Engineer: The target is an acyl carrier protein from Pseudonocardiaceae: MTLALTERMDRIREIVAEHLELEVADLDDDSNFIDVYSADSLALMDVLAALEREWGIEIDQSQFARIVDVRSAYEVVAESASW

The starting nanobody, numbered sequentially along its chain, is: QVQLQESGGGLVQAGGSLRLSCAASERISDHSLVGWFRQAPGREREFLAQILWGIGWTYYAESVKDRTTISRDNAKNTVYLEMNNLNADDTGIYFCAARPNGLLLTEENVDYWGQGTQVTVSS

Co-folded model of the target and the binder:
């Protein structure tokens, strides 16, 4: 499902960029939010809330530690959404 | 840097409650995670509870969430742990822990540990 993957990844990048106050063009999917972009916990909580709202899902709090970059955010969202 | 000091430990009767405090030597930032771990004799340190300082979001280990409360007093720069209905398995050293960023405390990612306070549950 290459097209669906691309669209979902693009949307995740947009949400992350908005809440971390970045341009989408400056995101790398494998760069750590805290280490590379200096994200703080409150901004990350906002990202999580926005991801839940976008697809109407509830991310299990036990999964929060996995979300460290765009790629891992996709993996957790995909699992929560049953993609 | 940040020093964490636990208090409130000691001897407690089975079925009783513990109430622990942890005072930080410096102001805790809004994006800091502060929480509690414990270490029973012969066991690895286990996560109990955490609070995200700025918004008060709490998260609890499943094994204790039914009888445990974490709270904070922002003005006193202090986090609290209350645990009810204690039994012998609750005996151990209770540690305050802090990480200035992130979403979940783990033993491996904690930046600041307190010295620990002993809680002993007697029957």

Analyst: All structures and mutation effects here are computed predictions, not measurements.

Engineer: What happens with H31R in CDR1, together with R99M and L104G in CDR3?

Analyst: The combination is predicted to boost binding greatly. Arg31 keeps histidine's backbone hydrogen bond to target Ser41 and adds a salt bridge to target Asp40. Met99 gives up a faint contact with target Ile34, and Gly104 only grazes the surface where leucine rested against target Ala65. The nanobody shifts: its Phe47 and Gln50 reach target Gln61, while its Trp57 leaves target Gln61 and Phe64. No single mutation can take the credit, and all three enter the parent sequence.

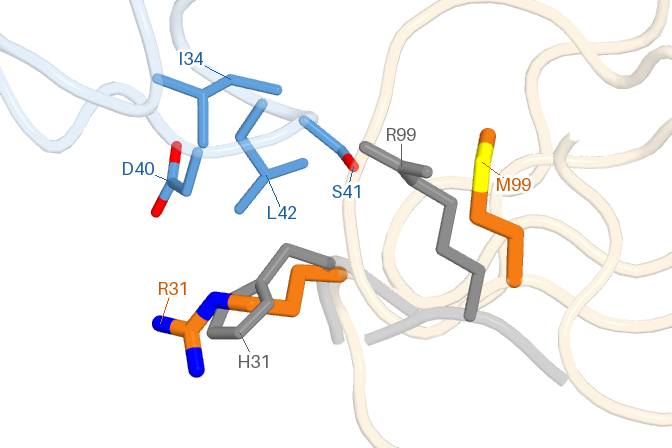
H31R and R99M near target Ile34, Asp40, Ser41 and Leu42, with old side chains gray, new ones orange and target residues blue. Each close-up shows one of several predicted models, with close polar atoms joined by dashes; a bond that most other predictions lack is treated as absent in the text.

Engineer: What about reverting two of them, R31H and G104L, while adding L105I in CDR3?

Analyst: That is predicted to be harmful. His31 lacks the salt bridge, Leu104 returns to target Ala65, and Ile105 loses leucine's backbone hydrogen bond to target Gln61. The contacts swing back toward the starting arrangement, with binder Phe47 and Gln50 leaving Gln61. The three effects can't be separated here.

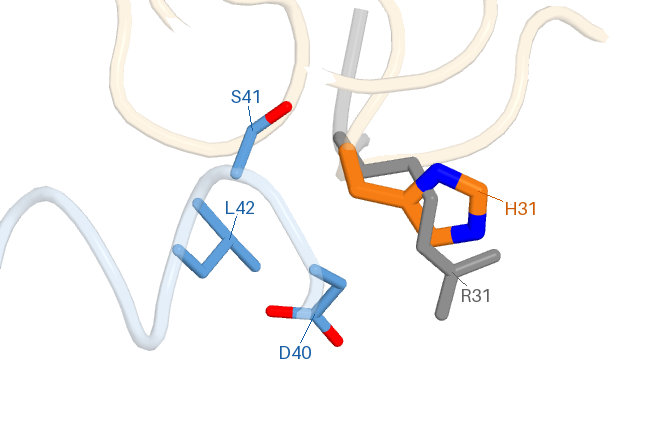
R31H beside target Asp40, Ser41 and Leu42.

Engineer: How does the parent sequence respond to N101A in CDR3?

Analyst: Predicted binding is sharply diminished. Binder Asn101 lies against target Asp40 and hydrogen-bonds to the backbone of target Ala39 and Ser41, with a further bond to Ser41. Alanine has no amide to make those bonds, which probably explains the loss. Binder Gln50 also lets go of target Gln61.

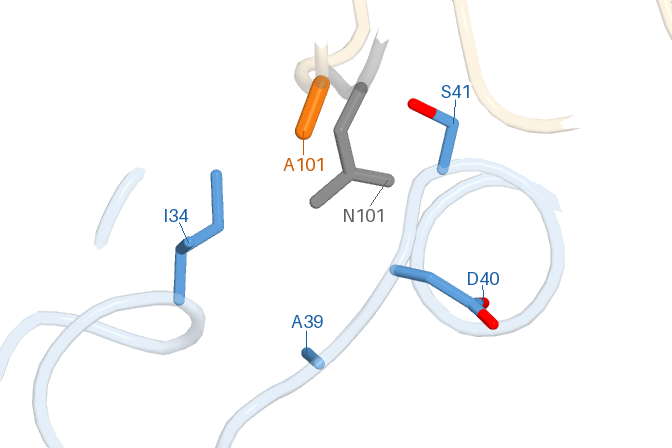
N101A with target Ile34, Ala39, Asp40 and Ser41.

Engineer: And G104I on its own?

Analyst: It is predicted to be harmful. Isoleucine sits against target Ala65 more fully than glycine does, but the nanobody shifts as it did with Leu104. Its Trp57 regains target Gln61 and Phe64, while its Phe47 and Gln50 lose Gln61. I infer that bulk here obstructs the preferred seating, so Gly104 stays.

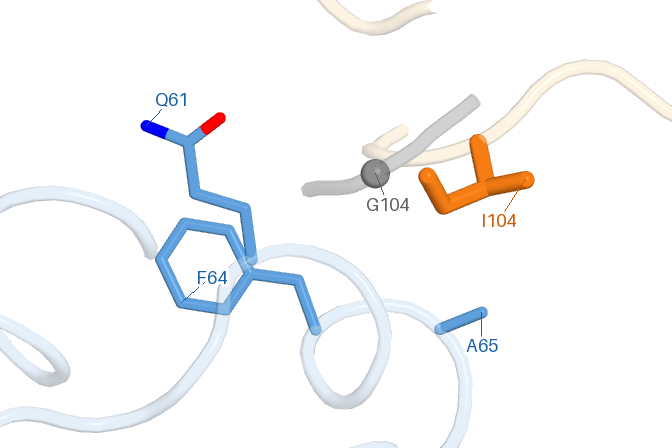
G104I facing target Gln61, Phe64 and Ala65.

Engineer: Back in CDR1, what does R31P do?

Analyst: It is predicted to diminish binding severely, and the nanobody can no longer be placed reliably. Proline can't form arginine's salt bridge with target Asp40. It also restricts the backbone and lacks an amide hydrogen, which may disrupt the bond to target Ser41 that both histidine and arginine support.

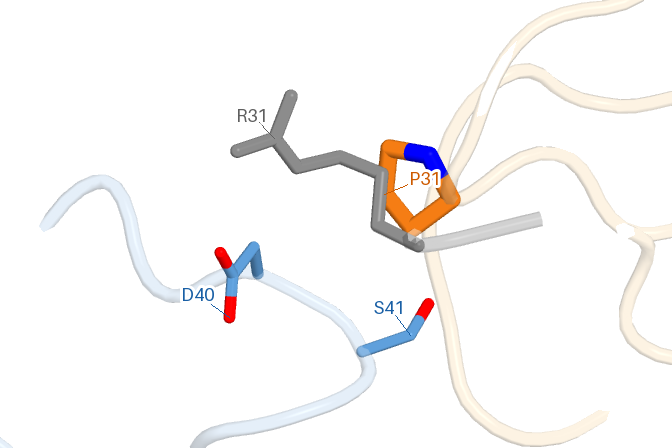
R31P near target Asp40 and Ser41.

Engineer: Suppose position 101 takes a different polar side chain, N101H?

Analyst: The prediction is that this is very harmful. Histidine touches target Ile34 and Asp40 but reproduces none of asparagine's hydrogen bonds, and binder Phe47 and Gln50 lose target Gln61. Polarity alone seems insufficient; the site probably needs the small amide's geometry.

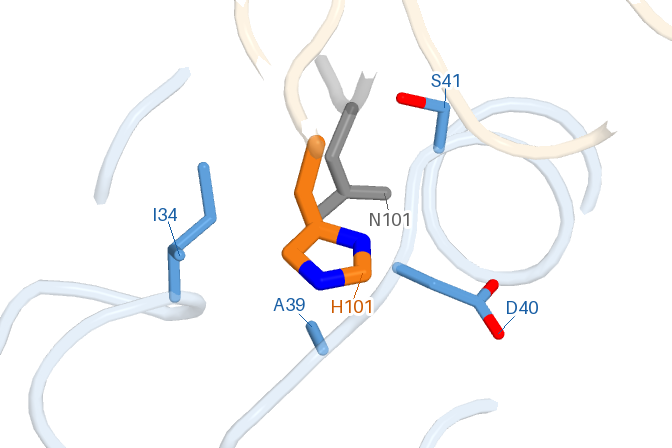
N101H with target Ile34, Ala39, Asp40 and Ser41.

Engineer: What is the effect of L105I alone?

Analyst: It is predicted to be harmless, with no real gain, so the parent sequence keeps leucine. Either residue hydrogen-bonds to target Gln61 through its backbone, and a new contact between binder Tyr59 and target Leu48 makes little difference. This suggests the earlier triple mutant suffered mainly from its two reversions.

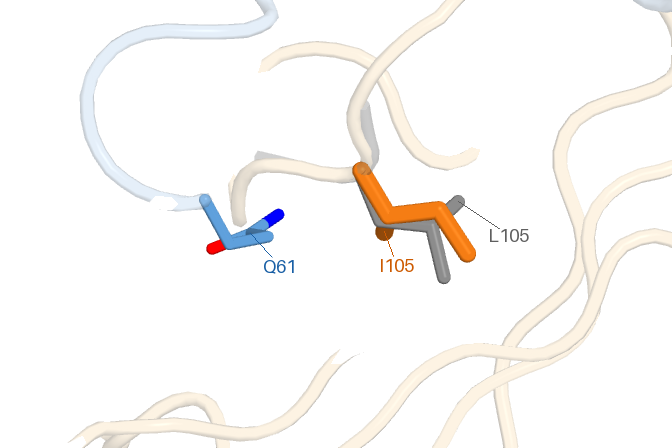
L105I next to target Gln61.

Engineer: Next is P100D, also in CDR3.

Analyst: This one is predicted to be helpful, and it joins the parent sequence. Neither proline nor aspartate keeps a stable contact with the target, so the contacts don't explain the gain. Removing proline's constraint might help the neighboring binder Asn101 settle, but that is conjecture.

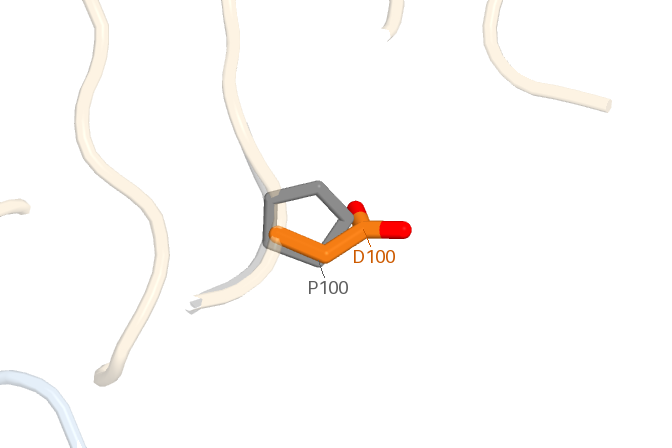
P100D, with no target residue close enough to be drawn.

Engineer: What about an aspartate two positions along, G102D?

Analyst: Binding is predicted to be greatly diminished, with no dependable docking. Binder Gly102 hydrogen-bonds through its backbone to target Ser41. A side chain probably crowds that close approach, and this one also brings negative charge near target Asp40.

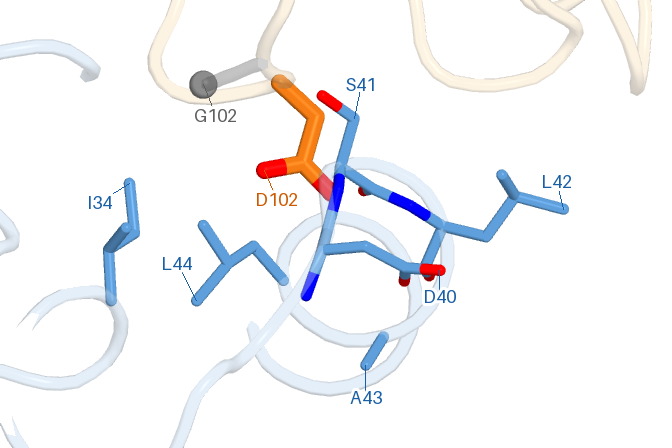
G102D laid onto the earlier design's pose, near target Ile34, Asp40, Ser41, Leu42 and Leu44.

Engineer: How does N101H fare now that the parent sequence carries Asp100?

Analyst: Again it is predicted to be very harmful, and this time the complex has no trustworthy arrangement. The new neighbor apparently can't make up for losing asparagine's bonds to target Ala39 and Ser41.

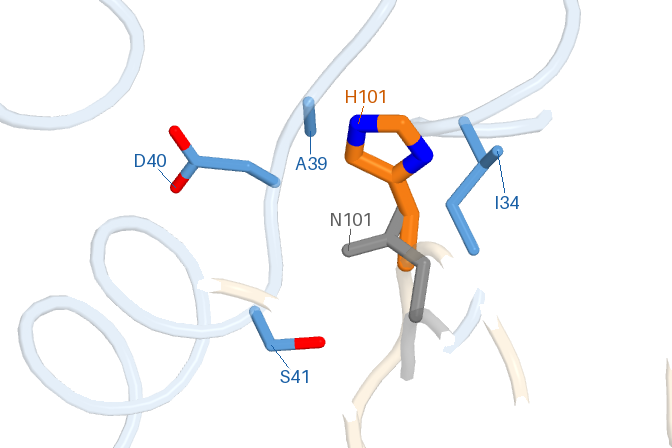
N101H on the Asp100 background, with target Ile34, Ala39, Asp40 and Ser41.

Engineer: Take W57R in CDR2 with M99E and L103F in CDR3.

Analyst: Together they are predicted to diminish binding heavily, leaving the docking uncertain. In the parent sequence, Trp57 rests on target Met45, Met99 has no lasting contact, and Leu103 nestles among target Leu44, Met45, Leu48, Phe64 and Ile67. Arginine puts charge on a greasy surface, phenylalanine may overfill leucine's site, and glutamate adds negative charge facing an acidic protein. Any of these could be responsible.

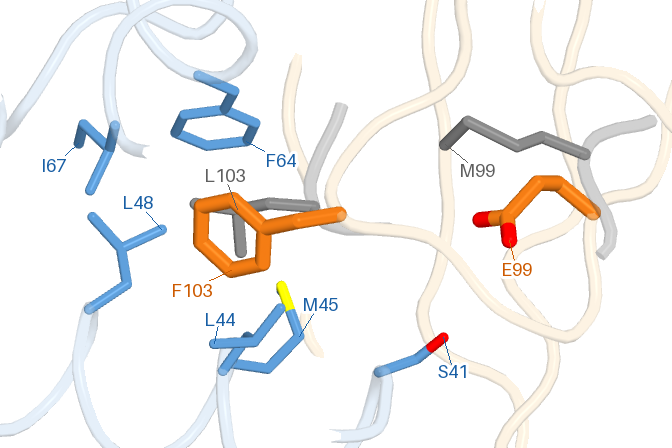
L103F and M99E, with target Ser41, Leu44, Met45, Leu48, Phe64 and Ile67.

Engineer: What if position 102 gets an uncharged side chain, G102I?

Analyst: That is also predicted to be very harmful, and no reliable complex emerges. Since isoleucine fares badly without any charge, the likelier problem is lack of room where glycine's backbone meets target Ser41.

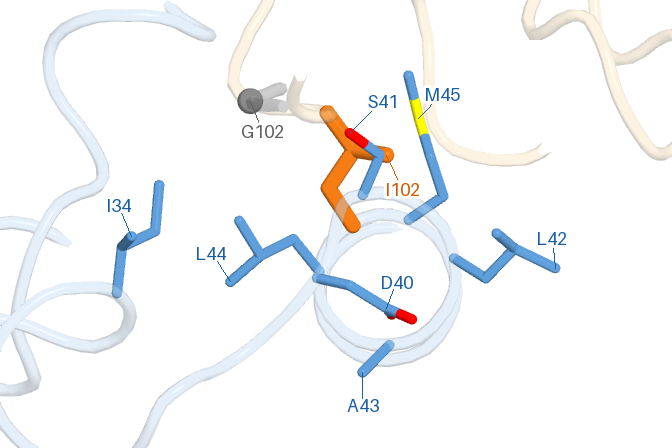
G102I laid onto the earlier design's pose, near target Ile34, Asp40, Ser41, Leu44 and Met45.

Engineer: Moving to CDR2, what does Q50F do?

Analyst: It is predicted to diminish binding drastically, leaving the nanobody's position unresolved. Binder Gln50 touches target Gln61 and hydrogen-bonds to it. Phenylalanine can't make that bond, and its rigid ring may not fit the space.

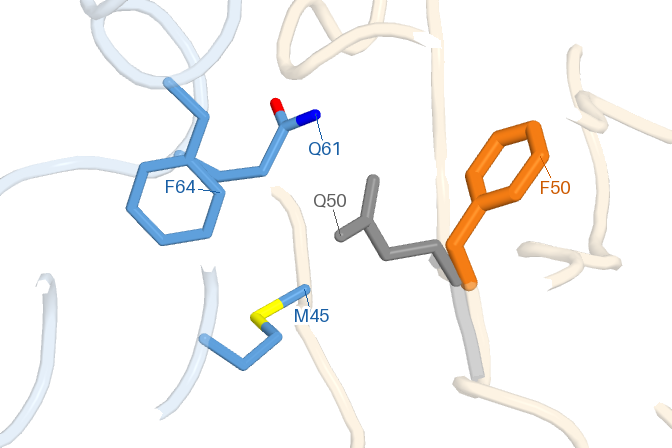
Q50F laid onto the earlier design's pose, near target Met45, Gln61 and Phe64.

Engineer: And Y59P, further along CDR2?

Analyst: Y59P is predicted to boost binding, and the parent sequence takes it on. Tyrosine contacts target Met45, Leu48, Gln61 and Phe64, whereas proline keeps only the last two. Its neighbors fill in: binder Ile55 reaches Met45, and Trp57 reaches Leu48 and Phe64, although binder Gln50 no longer lies against Gln61. The compact ring may let the loop fit the hydrophobic surface better.

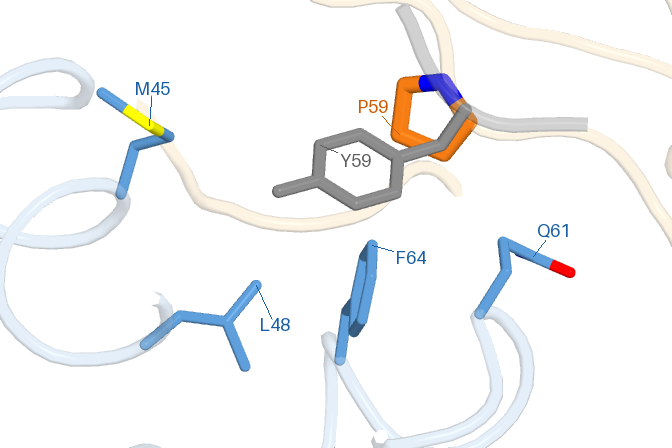
Y59P with target Met45, Leu48, Gln61 and Phe64.

Engineer: How about a positive charge at 102, G102K?

Analyst: It is predicted to be highly harmful. Lysine reaches target Ile34, but the backbone bond to target Ser41 disappears, as does one of binder Asn101's bonds to that serine. Acidic, hydrophobic and basic replacements all fare poorly, which points to a need for glycine's small size or backbone freedom.

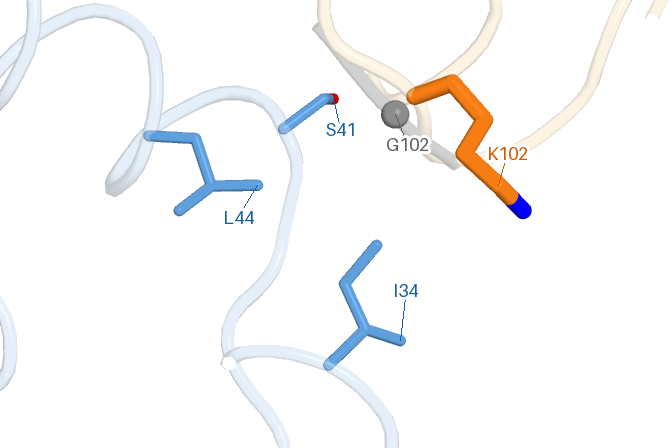
G102K near target Ile34, Ser41 and Leu44.

Engineer: What follows from P59M?

Analyst: Predicted binding is diminished by a wide margin. Methionine only brushes target Gln61 and loses proline's contact with target Phe64. Binder Trp57 leaves target Leu48 and binder Phe47 leaves Gln61, though binder Leu103 gains target Ser41. Both proline and tyrosine reach Phe64, so a ring may hold this spot better than a flexible chain.

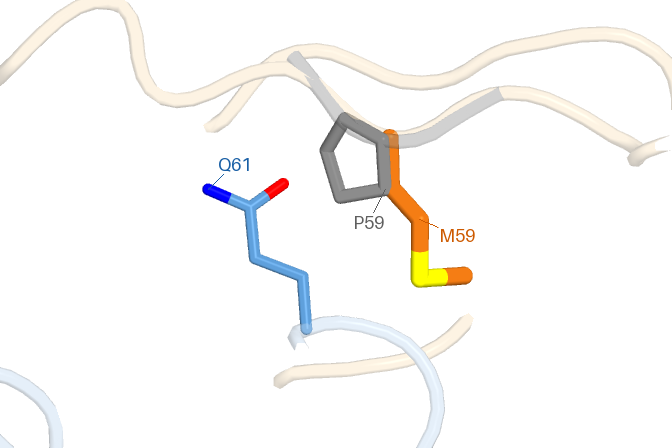
P59M near target Gln61, with the old binder laid onto the new pose.

Engineer: What about G102D, G104A and N109S together in CDR3?

Analyst: The set is predicted to be very harmful. Ala104 makes fuller contact with target Phe64 and Ala65, while Ser109 loses a marginal touch on Ala65. Asp102 loses the backbone bond to target Ser41, binder Asn101 drops a bond to that serine, and binder Leu103 leaves target Leu48. G102D is the likely cause, given its effect alone, so the other two can't be judged.

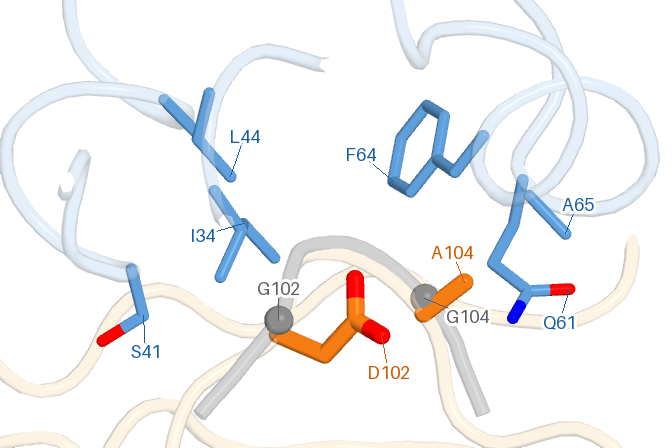
G104A and G102D, with target Ile34, Ser41, Leu44, Gln61, Phe64 and Ala65.

Engineer: Which design comes out best overall?

Analyst: The one carrying H31R, Y59P, R99M, P100D and L104G. It has a confidently modelled interface and is predicted to bind far better than the starting nanobody.

Its sequence is: QVQLQESGGGLVQAGGSLRLSCAASERISDRSLVGWFRQAPGREREFLAQILWGIGWTPYAESVKDRTTISRDNAKNTVYLEMNNLNADDTGIYFCAAMDNGLGLTEENVDYWGQGTQVTVSS

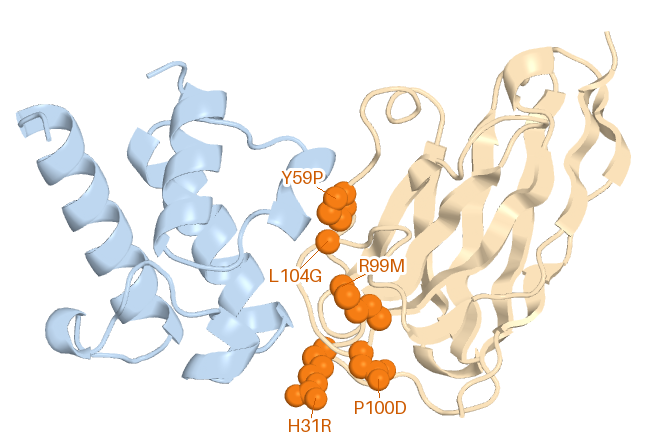
The final complex, with the target pale blue, the binder pale orange and side chains that differ from the start as orange spheres.

Engineer: So what does this target want from a binder?

Analyst: The predictions favor a precise polar grip around target Ala39, Asp40 and Ser41. Binder Asn101 supplies a small hydrogen-bonding amide, while Gly102 and Arg31 bond to Ser41 through their backbones. Arginine's salt bridge to Asp40 is absent from the final model, so its importance is uncertain.

Beside that grip, they favor hydrophobic side chains. Binder Leu103 sits among target Leu44, Met45, Leu48, Phe64 and Ile67, and binder Leu52, Ile55 and Trp57 together cover target Leu42, Met45, Leu48 and Phe64. Binder Pro59 and Phe47 meet target Gln61. Glycine at binder position 104 appears to permit this seating, and Asp100 is favored without touching the target.

The predictions argue against replacing binder Asn101 or Gly102, and against bulk at 104, proline at 31, phenylalanine at 50 or methionine at 59. A larger side chain that gains a local contact is a poor trade if it disturbs the hydrogen bonds at target Ser41 or the fit around target Gln61.